# Side-chain swaps in a minibinder against a Tle immunity protein

The surface this binder covers runs along the target's N-terminal strand, across a neighbouring helix near the C-terminus, and out to a second helical patch flanked by loops. The target is Tle cognate immunity protein 4 C-terminal domain-containing protein from Enterobacterales, possibly just one domain of it. The binder has 73 residues.

Target sequence: MAVTYRLKEHPDVTIFIQDLGQEPSDGFIRPENESEKDFITYLWEHKYQWGSVYKDLISPKWRTIEMDGRKGLGTFAMAEFSDGRVDYGYAAYVRGNHNARNVQPDLLIYVMQYSVQAKDRPPMDKKELEKMAERIVASVKRR

Starting binder: MSEFAEDIAEEIREIFGLEDEDDLTVFELERAKTLEDLAFMFGMTVDEVEPKYVLRKKNPRLAPLLPPGVALN

Every structure and outcome here is computed, and none is measured in a laboratory. Each variant is built on, and compared with, the best design so far, called the baseline. All swaps are in the binder.

## p.Glu11Lys

Glu11, in the binder's first helix, touches target Ser139 and forms a salt bridge with target Arg135. What does reversing its charge do?

Result: Predicted binding is improved, and Lys11 enters the baseline. It keeps only the Ser139 contact. Elsewhere, binder Phe4 gains target Lys141 and binder Leu24 gains target Tyr5. The salt bridge appears dispensable, though the local contacts do not explain the gain.

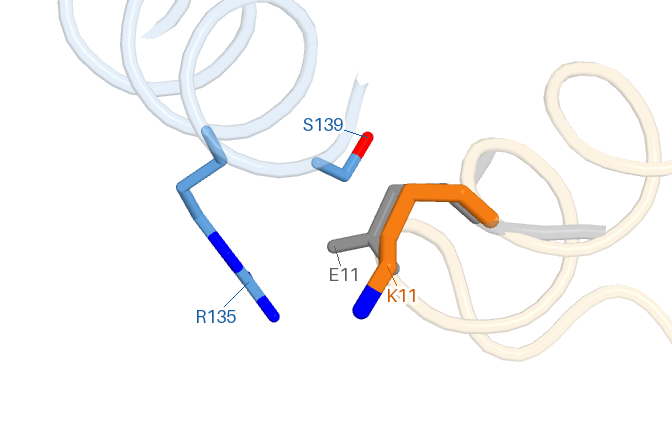
Close-up of p.Glu11Lys with target Arg135 and Ser139, with the old side chain gray, the new one orange and target residues blue. The close-ups each come from a single predicted structure, whose polar contacts are dashed; the description keeps to bonds found in a majority of the models.

## p.Met41Glu + p.Pro67Ser

Met41, in the second helix, lies against target Ala2, Val3, Thr4 and Phe16, while loop residue Pro67 has no lasting contact. How do polar replacements fare?

Result: The pair is predicted to be deleterious. Ser67 hydrogen-bonds to target Lys47, but Glu41 makes no consistent contact. A charge probably suits this largely nonpolar patch poorly.

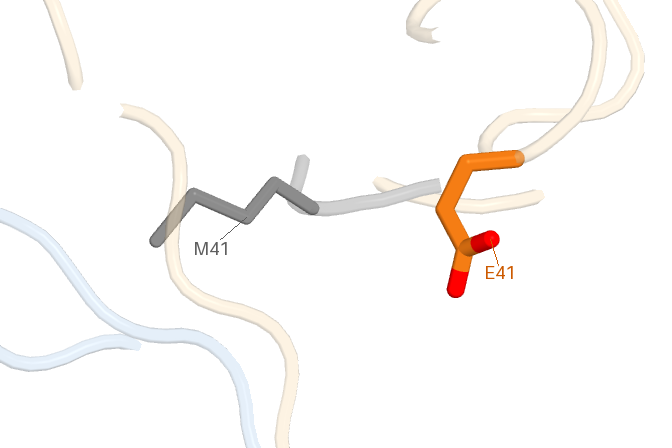
Close-up of p.Met41Glu, with the old binder laid onto the new pose and no target residue near enough to draw.

## p.Glu48Ile

Glu48, in the third helix, rests against target Gln49. What happens with a branched hydrocarbon here?

Result: Predicted binding is much weaker. Ile48 touches target Tyr48 instead, and binder Phe42 and Met44 both lose target Lys47. The swap may disturb how this stretch sits on the target.

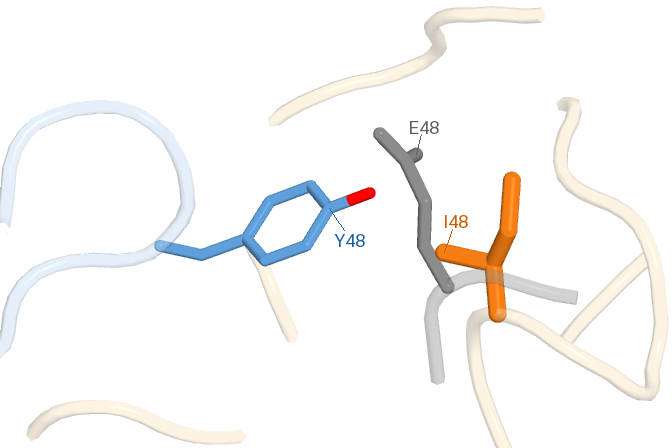
Close-up of p.Glu48Ile with target Tyr48, the old binder laid onto the new pose.

## p.Met41Asn + p.Pro60Tyr

Met41 covers the target's N-terminal strand and Phe16; loop residue Pro60 only grazes target Gly27. What do an amide and an aromatic ring bring?

Result: These swaps are expected to hurt. The binder shifts, and although Tyr60 meets target Phe28, Asn41 has no stable partner. Lost nonpolar packing at 41 is again a plausible cause.

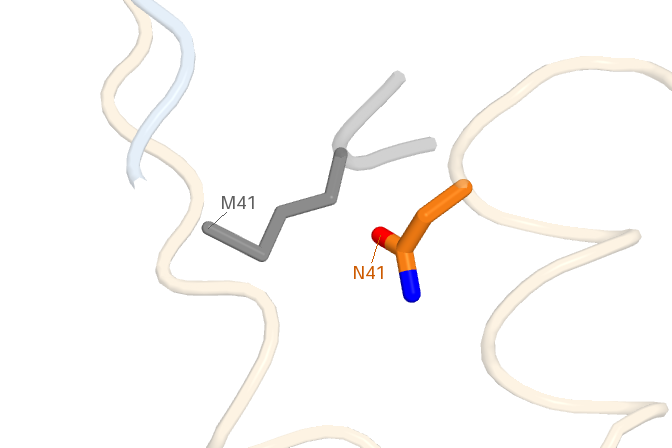
Close-up of p.Met41Asn, with the old binder laid onto the new pose and no target residue within drawing range.

## p.Phe42Met + p.Met44Ala + p.Glu48Arg

Binder Phe42 touches target Phe16 and hydrogen-bonds through its backbone to target Lys47. Met44 also contacts Lys47, and Glu48 contacts target Gln49. What follows when all three change?

Result: The trio is predicted to destabilize the complex severely. No reliable binding arrangement emerges, so there are no new contacts to read, and no one swap can be blamed.

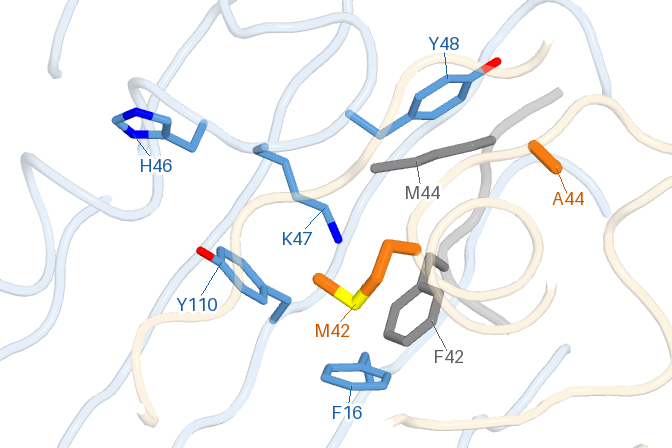
Close-up of p.Phe42Met + p.Met44Ala with target Phe16, His46, Lys47, Tyr48 and Tyr110.

## p.Ile12Phe + p.Asp23Trp

Ile12, in the first helix, sits against target Tyr5, Ile15 and Ile136. Loop residue Asp23 pairs its backbone with target Lys8. How are larger rings received?

Result: Predicted binding is sharply reduced, and the binder cannot be placed with confidence. Phe12 may crowd its hydrophobic site, although Trp23 could also be responsible.

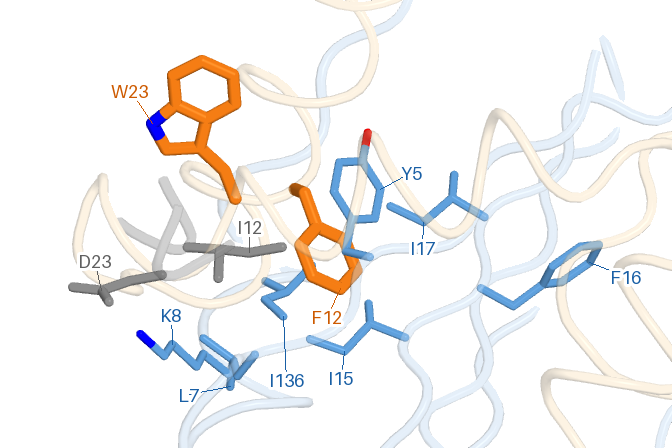
Close-up of p.Ile12Phe + p.Asp23Trp laid onto the earlier pose, with target residues including Tyr5, Lys8, Ile15 and Ile136.

## p.Leu24Val

Leu24, on the binder's strand, contacts target Tyr5 and Leu7. Does a shorter hydrophobic side chain make a difference?

Result: Predicted binding is weaker. Val24 retains both partners, but binder contacts with target Val3 and Lys47 disappear elsewhere. Leucine's extra reach probably fills this site better.

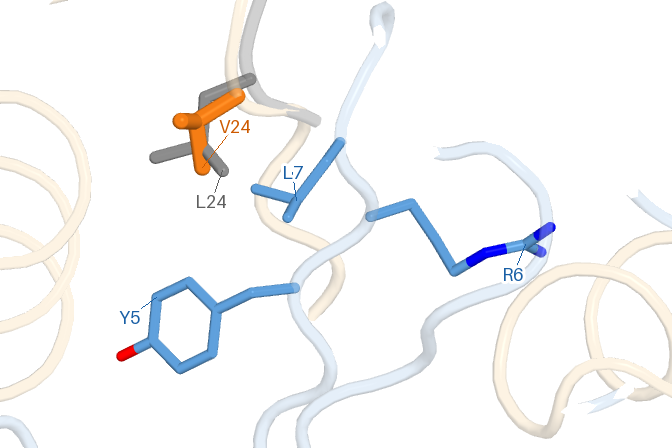
Close-up of p.Leu24Val with target Tyr5, Arg6 and Leu7.

## p.Phe4Leu + p.Phe16Lys + p.Met41Ile

In the first helix, Phe4 touches target Met1, Ile17 and Val140 to Arg142, and binder Phe16 touches target Leu7, Met124 and Met132. Met41 lies over the target's N-terminal strand. What is the combined effect?

Result: The set is predicted to be neutral, and the baseline stays. Leu4 loses target Ile17 but keeps Met1 and Val140, while Ile41 keeps target Thr4 and Phe16. Lys16 holds Leu7 and Met132 and forms a salt bridge with target Glu128, perhaps offsetting lost packing.

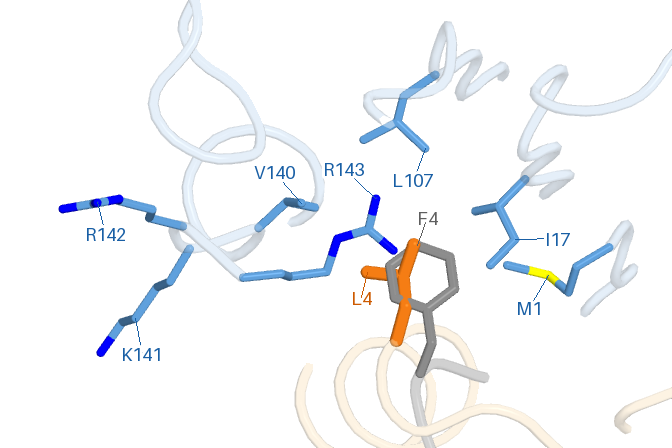
Close-up of p.Phe4Leu with target residues including Met1, Ile17, Val140 and Arg143.

## p.Phe16Tyr + p.Phe40Glu + p.Arg61Leu

Binder Phe16 contacts target Leu7, Met124 and Met132. Phe40, in the second helix, lies against target Arg6 and bonds to it through the backbone. Loop residue Arg61 has no regular partner in this baseline. How does this combination fare?

Result: It is predicted to be strongly deleterious, with no dependable pose. Replacing the Phe40 ring with a charge may unsettle the second helix, but the swaps cannot be separated.

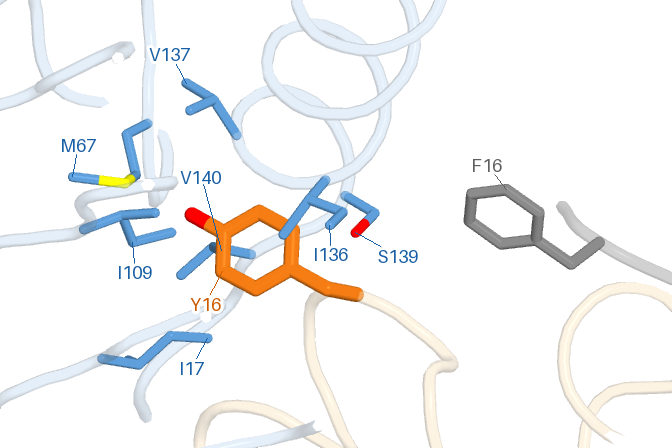
Close-up of p.Phe16Tyr laid onto the earlier pose, with target residues including Ile17, Ile109, Ile136 and Val140.

## p.Phe27Ile + p.Pro64Gln

Strand residue Phe27 pairs its backbone with target Thr4, and loop residue Pro64 brushes target Phe28. Do their side chains matter?

Result: Predicted binding is reduced. Ile27 keeps the pairing, and Gln64 adds a hydrogen bond to the backbone of target Ile29. However, binder Met41 loses target Val3 and its bond to Thr4, so the Phe27 ring may support neighbouring contacts.

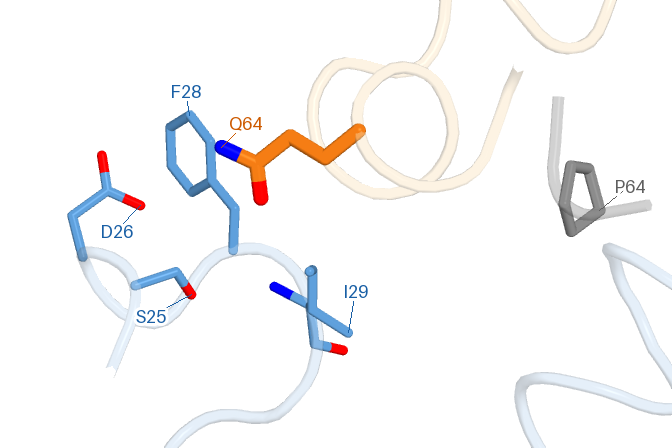
Close-up of p.Pro64Gln with target Ser25, Asp26, Phe28 and Ile29, the old binder laid onto the new pose.

## p.Leu24Lys + p.Pro67Leu

Leu24 leans on target Tyr5 and Leu7, while Pro67 has no settled contact. What comes of a charge on the strand and a leucine in the loop?

Result: The pair is expected to hurt badly, and no trustworthy pose is found. Burying lysine at a hydrophobic site is the likelier cause, though Leu67 may contribute.

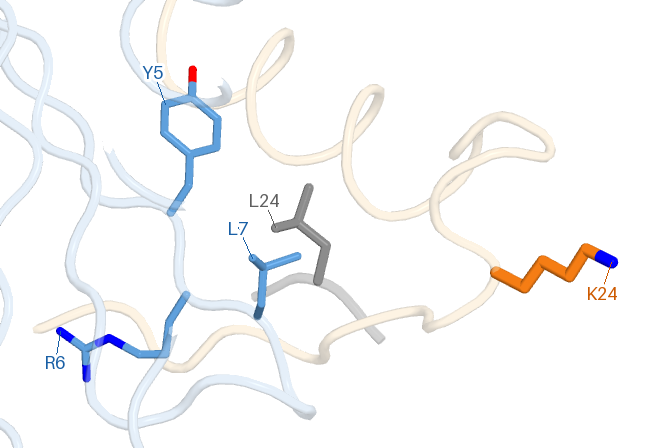
Close-up of p.Leu24Lys laid onto the earlier pose, with target Tyr5, Arg6 and Leu7.

## p.Ile8Gln + p.Lys52Tyr

Ile8, in the first helix, contacts target Tyr5, Ile17 and Val140. Lys52, in the third, skims target His46 and Trp50. What do glutamine and tyrosine do here?

Result: The pair is predicted to stabilize the complex, and both swaps join the baseline. Gln8 keeps all three contacts and hydrogen-bonds to target Ser139, while Tyr52 bonds to target Gln49. Glutamine seems able to pack with its stem and reach a polar partner with its tip, but either swap could supply the gain.

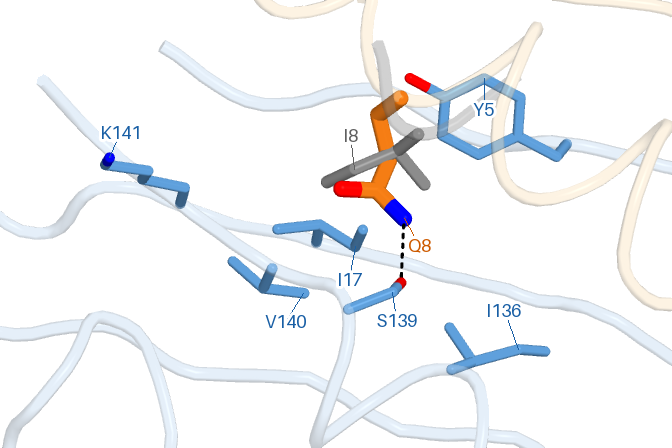
Close-up of p.Ile8Gln with target residues including Tyr5, Ile17, Ser139 and Val140.

## p.Leu24His + p.Phe42Leu + p.Gly69Ser

Leu24 touches target Tyr5 and Leu7. Phe42 meets target Phe16 and makes backbone bonds to target Lys47 and Tyr110, while loop residue Gly69 has no persistent contact. How does the interface respond?

Result: Predicted binding is far weaker, with no credible placement of the binder. Earlier swaps at 24 and 42 also accompany losses, so either position may be responsible.

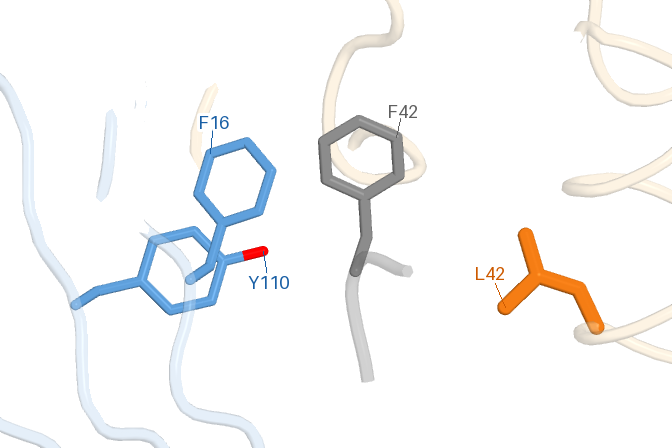
Close-up of p.Phe42Leu laid onto the earlier pose, with target Phe16 and Tyr110.

## p.Asp23Glu + p.Leu29Ser + p.Met41Phe

At either end of the binder's strand, Asp23 and Leu29 pair their backbones with target Lys8 and Ala2, respectively. Met41 contacts target Val3, Thr4 and Phe16. What happens when all three are swapped?

Result: The trio is expected to help and becomes the baseline. Both pairings survive, although Glu23 sits near the like-charged target Glu9. Ser29 adds a hydrogen bond to the Ala2 backbone, and Phe41 extends its packing to Ala2. Binder Asp22 also gains a salt bridge with Lys8. Fuller coverage of the target strand may explain the gain.

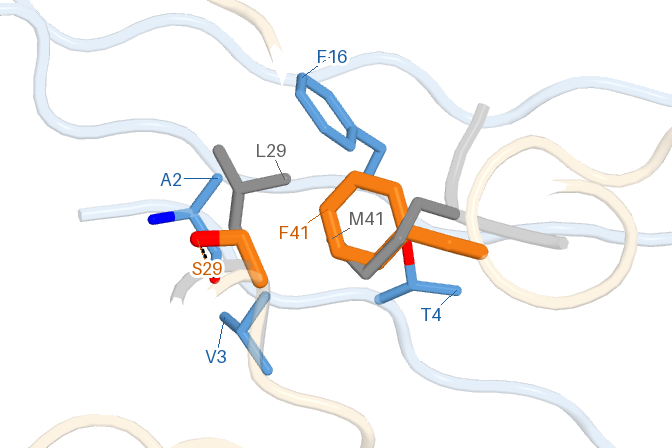
Close-up of p.Met41Phe + p.Leu29Ser with target Ala2, Val3, Thr4 and Phe16.

## p.Leu18Tyr

Leu18, in the loop after the first helix, makes only glancing contact with target Leu7. What does a larger side chain do?

Result: This swap is predicted to be highly deleterious. Tyr18 reaches target Glu9, but the pose moves and binder Leu24 loses Leu7. The ring's bulk may push the binder out of position.

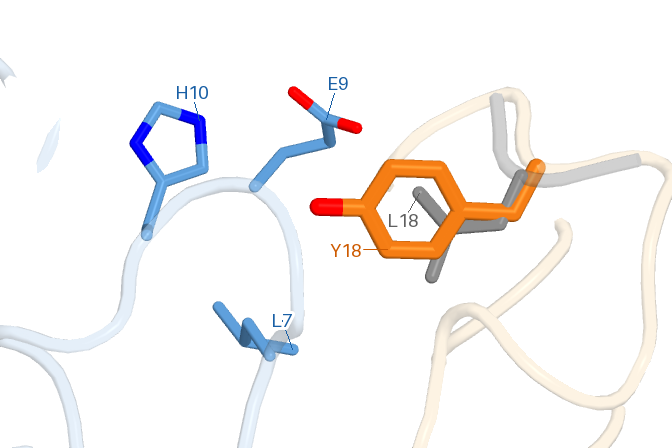
Close-up of p.Leu18Tyr with target Leu7, Glu9 and His10.

## p.Phe27Met + p.Phe41Met

Phe27 pairs with target Thr4, and Phe41 covers target Ala2, Val3, Thr4 and Phe16. How do flexible methionines compare with these rings?

Result: Predicted binding is reduced. Both backbone bonds to Thr4 remain, but Met41 misses target Phe16. This fits a preference for a ring at 41, though the swap at 27 may share the cost.

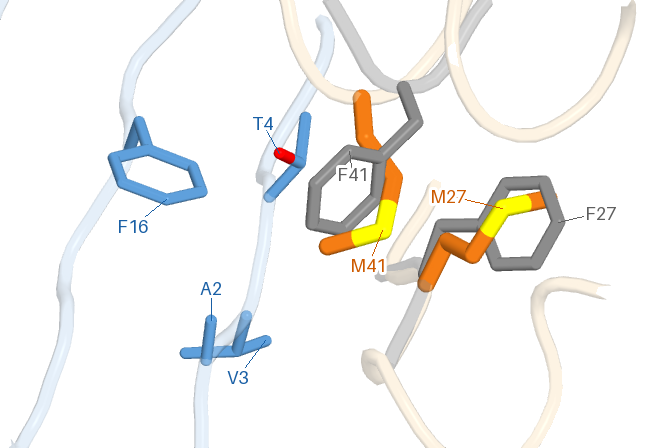
Close-up of p.Phe41Met + p.Phe27Met with target Ala2, Val3, Thr4 and Phe16.

## p.Phe27Met + p.Tyr52Arg + p.Leu65Ser

Phe27 bonds to target Thr4, and Tyr52 now rests on target Tyr48. Loop residue Leu65 touches target Gln18 and Ile29, with a backbone bond to Gln18. What do these swaps change?

Result: They are predicted to destabilize the complex greatly. Met27 keeps its bond, but Arg52 only grazes target Gln49 and Ser65 only skims Tyr48. Lost packing at 52 and 65 probably contributes.

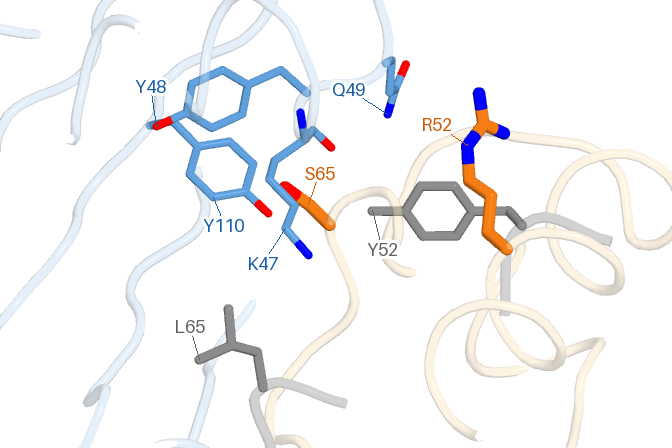
Close-up of p.Leu65Ser + p.Tyr52Arg with target Lys47, Tyr48, Gln49 and Tyr110, the old binder laid onto the new pose.

## p.Val26Ser + p.Phe40Pro

Strand residue Val26 touches target Tyr5, and Phe40 both contacts and bonds to target Arg6. How do serine and proline behave here?

Result: Predicted binding drops steeply. Ser26 still meets Tyr5, but Pro40 loses Arg6, and binder Phe41 loses target Ala2, Val3 and its bond to Thr4. Proline may distort the second helix, though Ser26 is not tested alone.

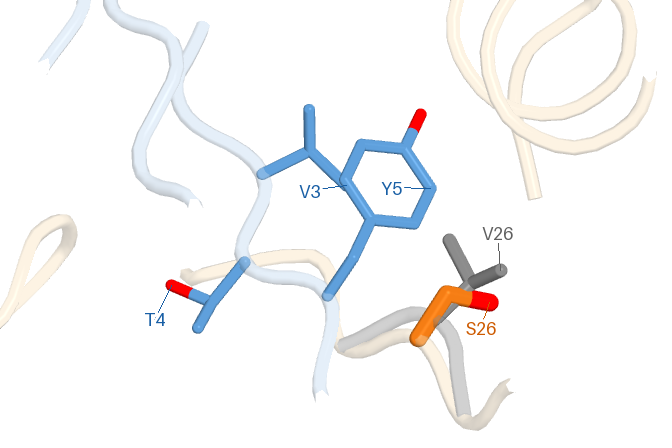
Close-up of p.Val26Ser with target Val3, Thr4 and Tyr5.

## p.Glu28Arg

Glu28, at the end of the binder's strand, lies against target Val3. Does its charge matter?

Result: Predicted binding is essentially unchanged, and the baseline keeps Glu28. Arg28 lightly touches target Ala2 and Val3. Neither side chain has a charged partner on the target, which may explain the indifference.

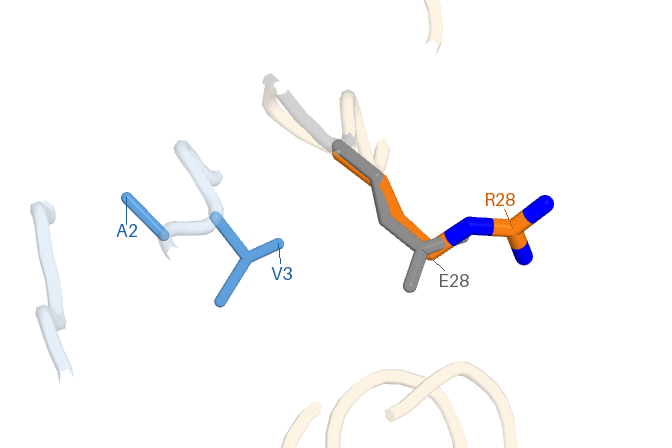
Close-up of p.Glu28Arg with target Ala2 and Val3.

## The best design and what this target asks of a binder

The best design carries p.Ile8Gln + p.Glu11Lys + p.Asp23Glu + p.Leu29Ser + p.Met41Phe + p.Lys52Tyr. Its predicted binding is much stronger than the starting binder's, and its interface is modelled with confidence.

Final binder: MSEFAEDQAEKIREIFGLEDEDELTVFESERAKTLEDLAFFFGMTVDEVEPYYVLRKKNPRLAPLLPPGVALN

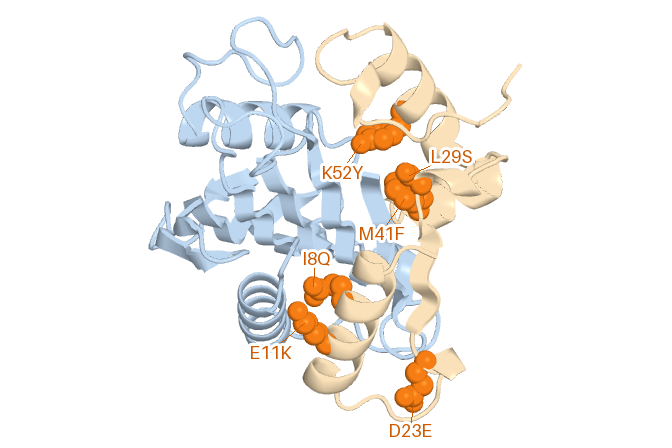
The whole final complex, with the target pale blue, the binder pale orange and side chains that differ from the start as orange spheres.

The predictions favor a binder strand whose backbone, at positions 23, 25, 27 and 29, pairs with target Lys8, Arg6, Thr4 and Ala2. Beside it, they favor leucine at binder position 24, against target Tyr5 and Leu7, and a large nonpolar side chain at 41, with phenylalanine the leading choice.

Along the binder's first helix, Phe4, Ile12, Ile15 and Phe16 cover a largely hydrophobic surface that includes target Ile17, Met132, Ile136 and Val140. Near target Ser139, the predictions favor lysine at 11 and long, polar glutamine at 8. Farther along, binder Glu48, Tyr52 and Leu65 contact target Tyr114, Tyr48 and Ile29, respectively. Position 28 accepts either charge.

Single swaps argue against tyrosine at binder position 18, valine at 24 and isoleucine at 48. Combined swaps argue, less firmly, against polar residues at 24 or 41 and against replacing binder Phe27, Phe40 or Phe42. Above all, the predictions disfavor gaining a peripheral contact at the expense of packing along the target's N-terminal strand.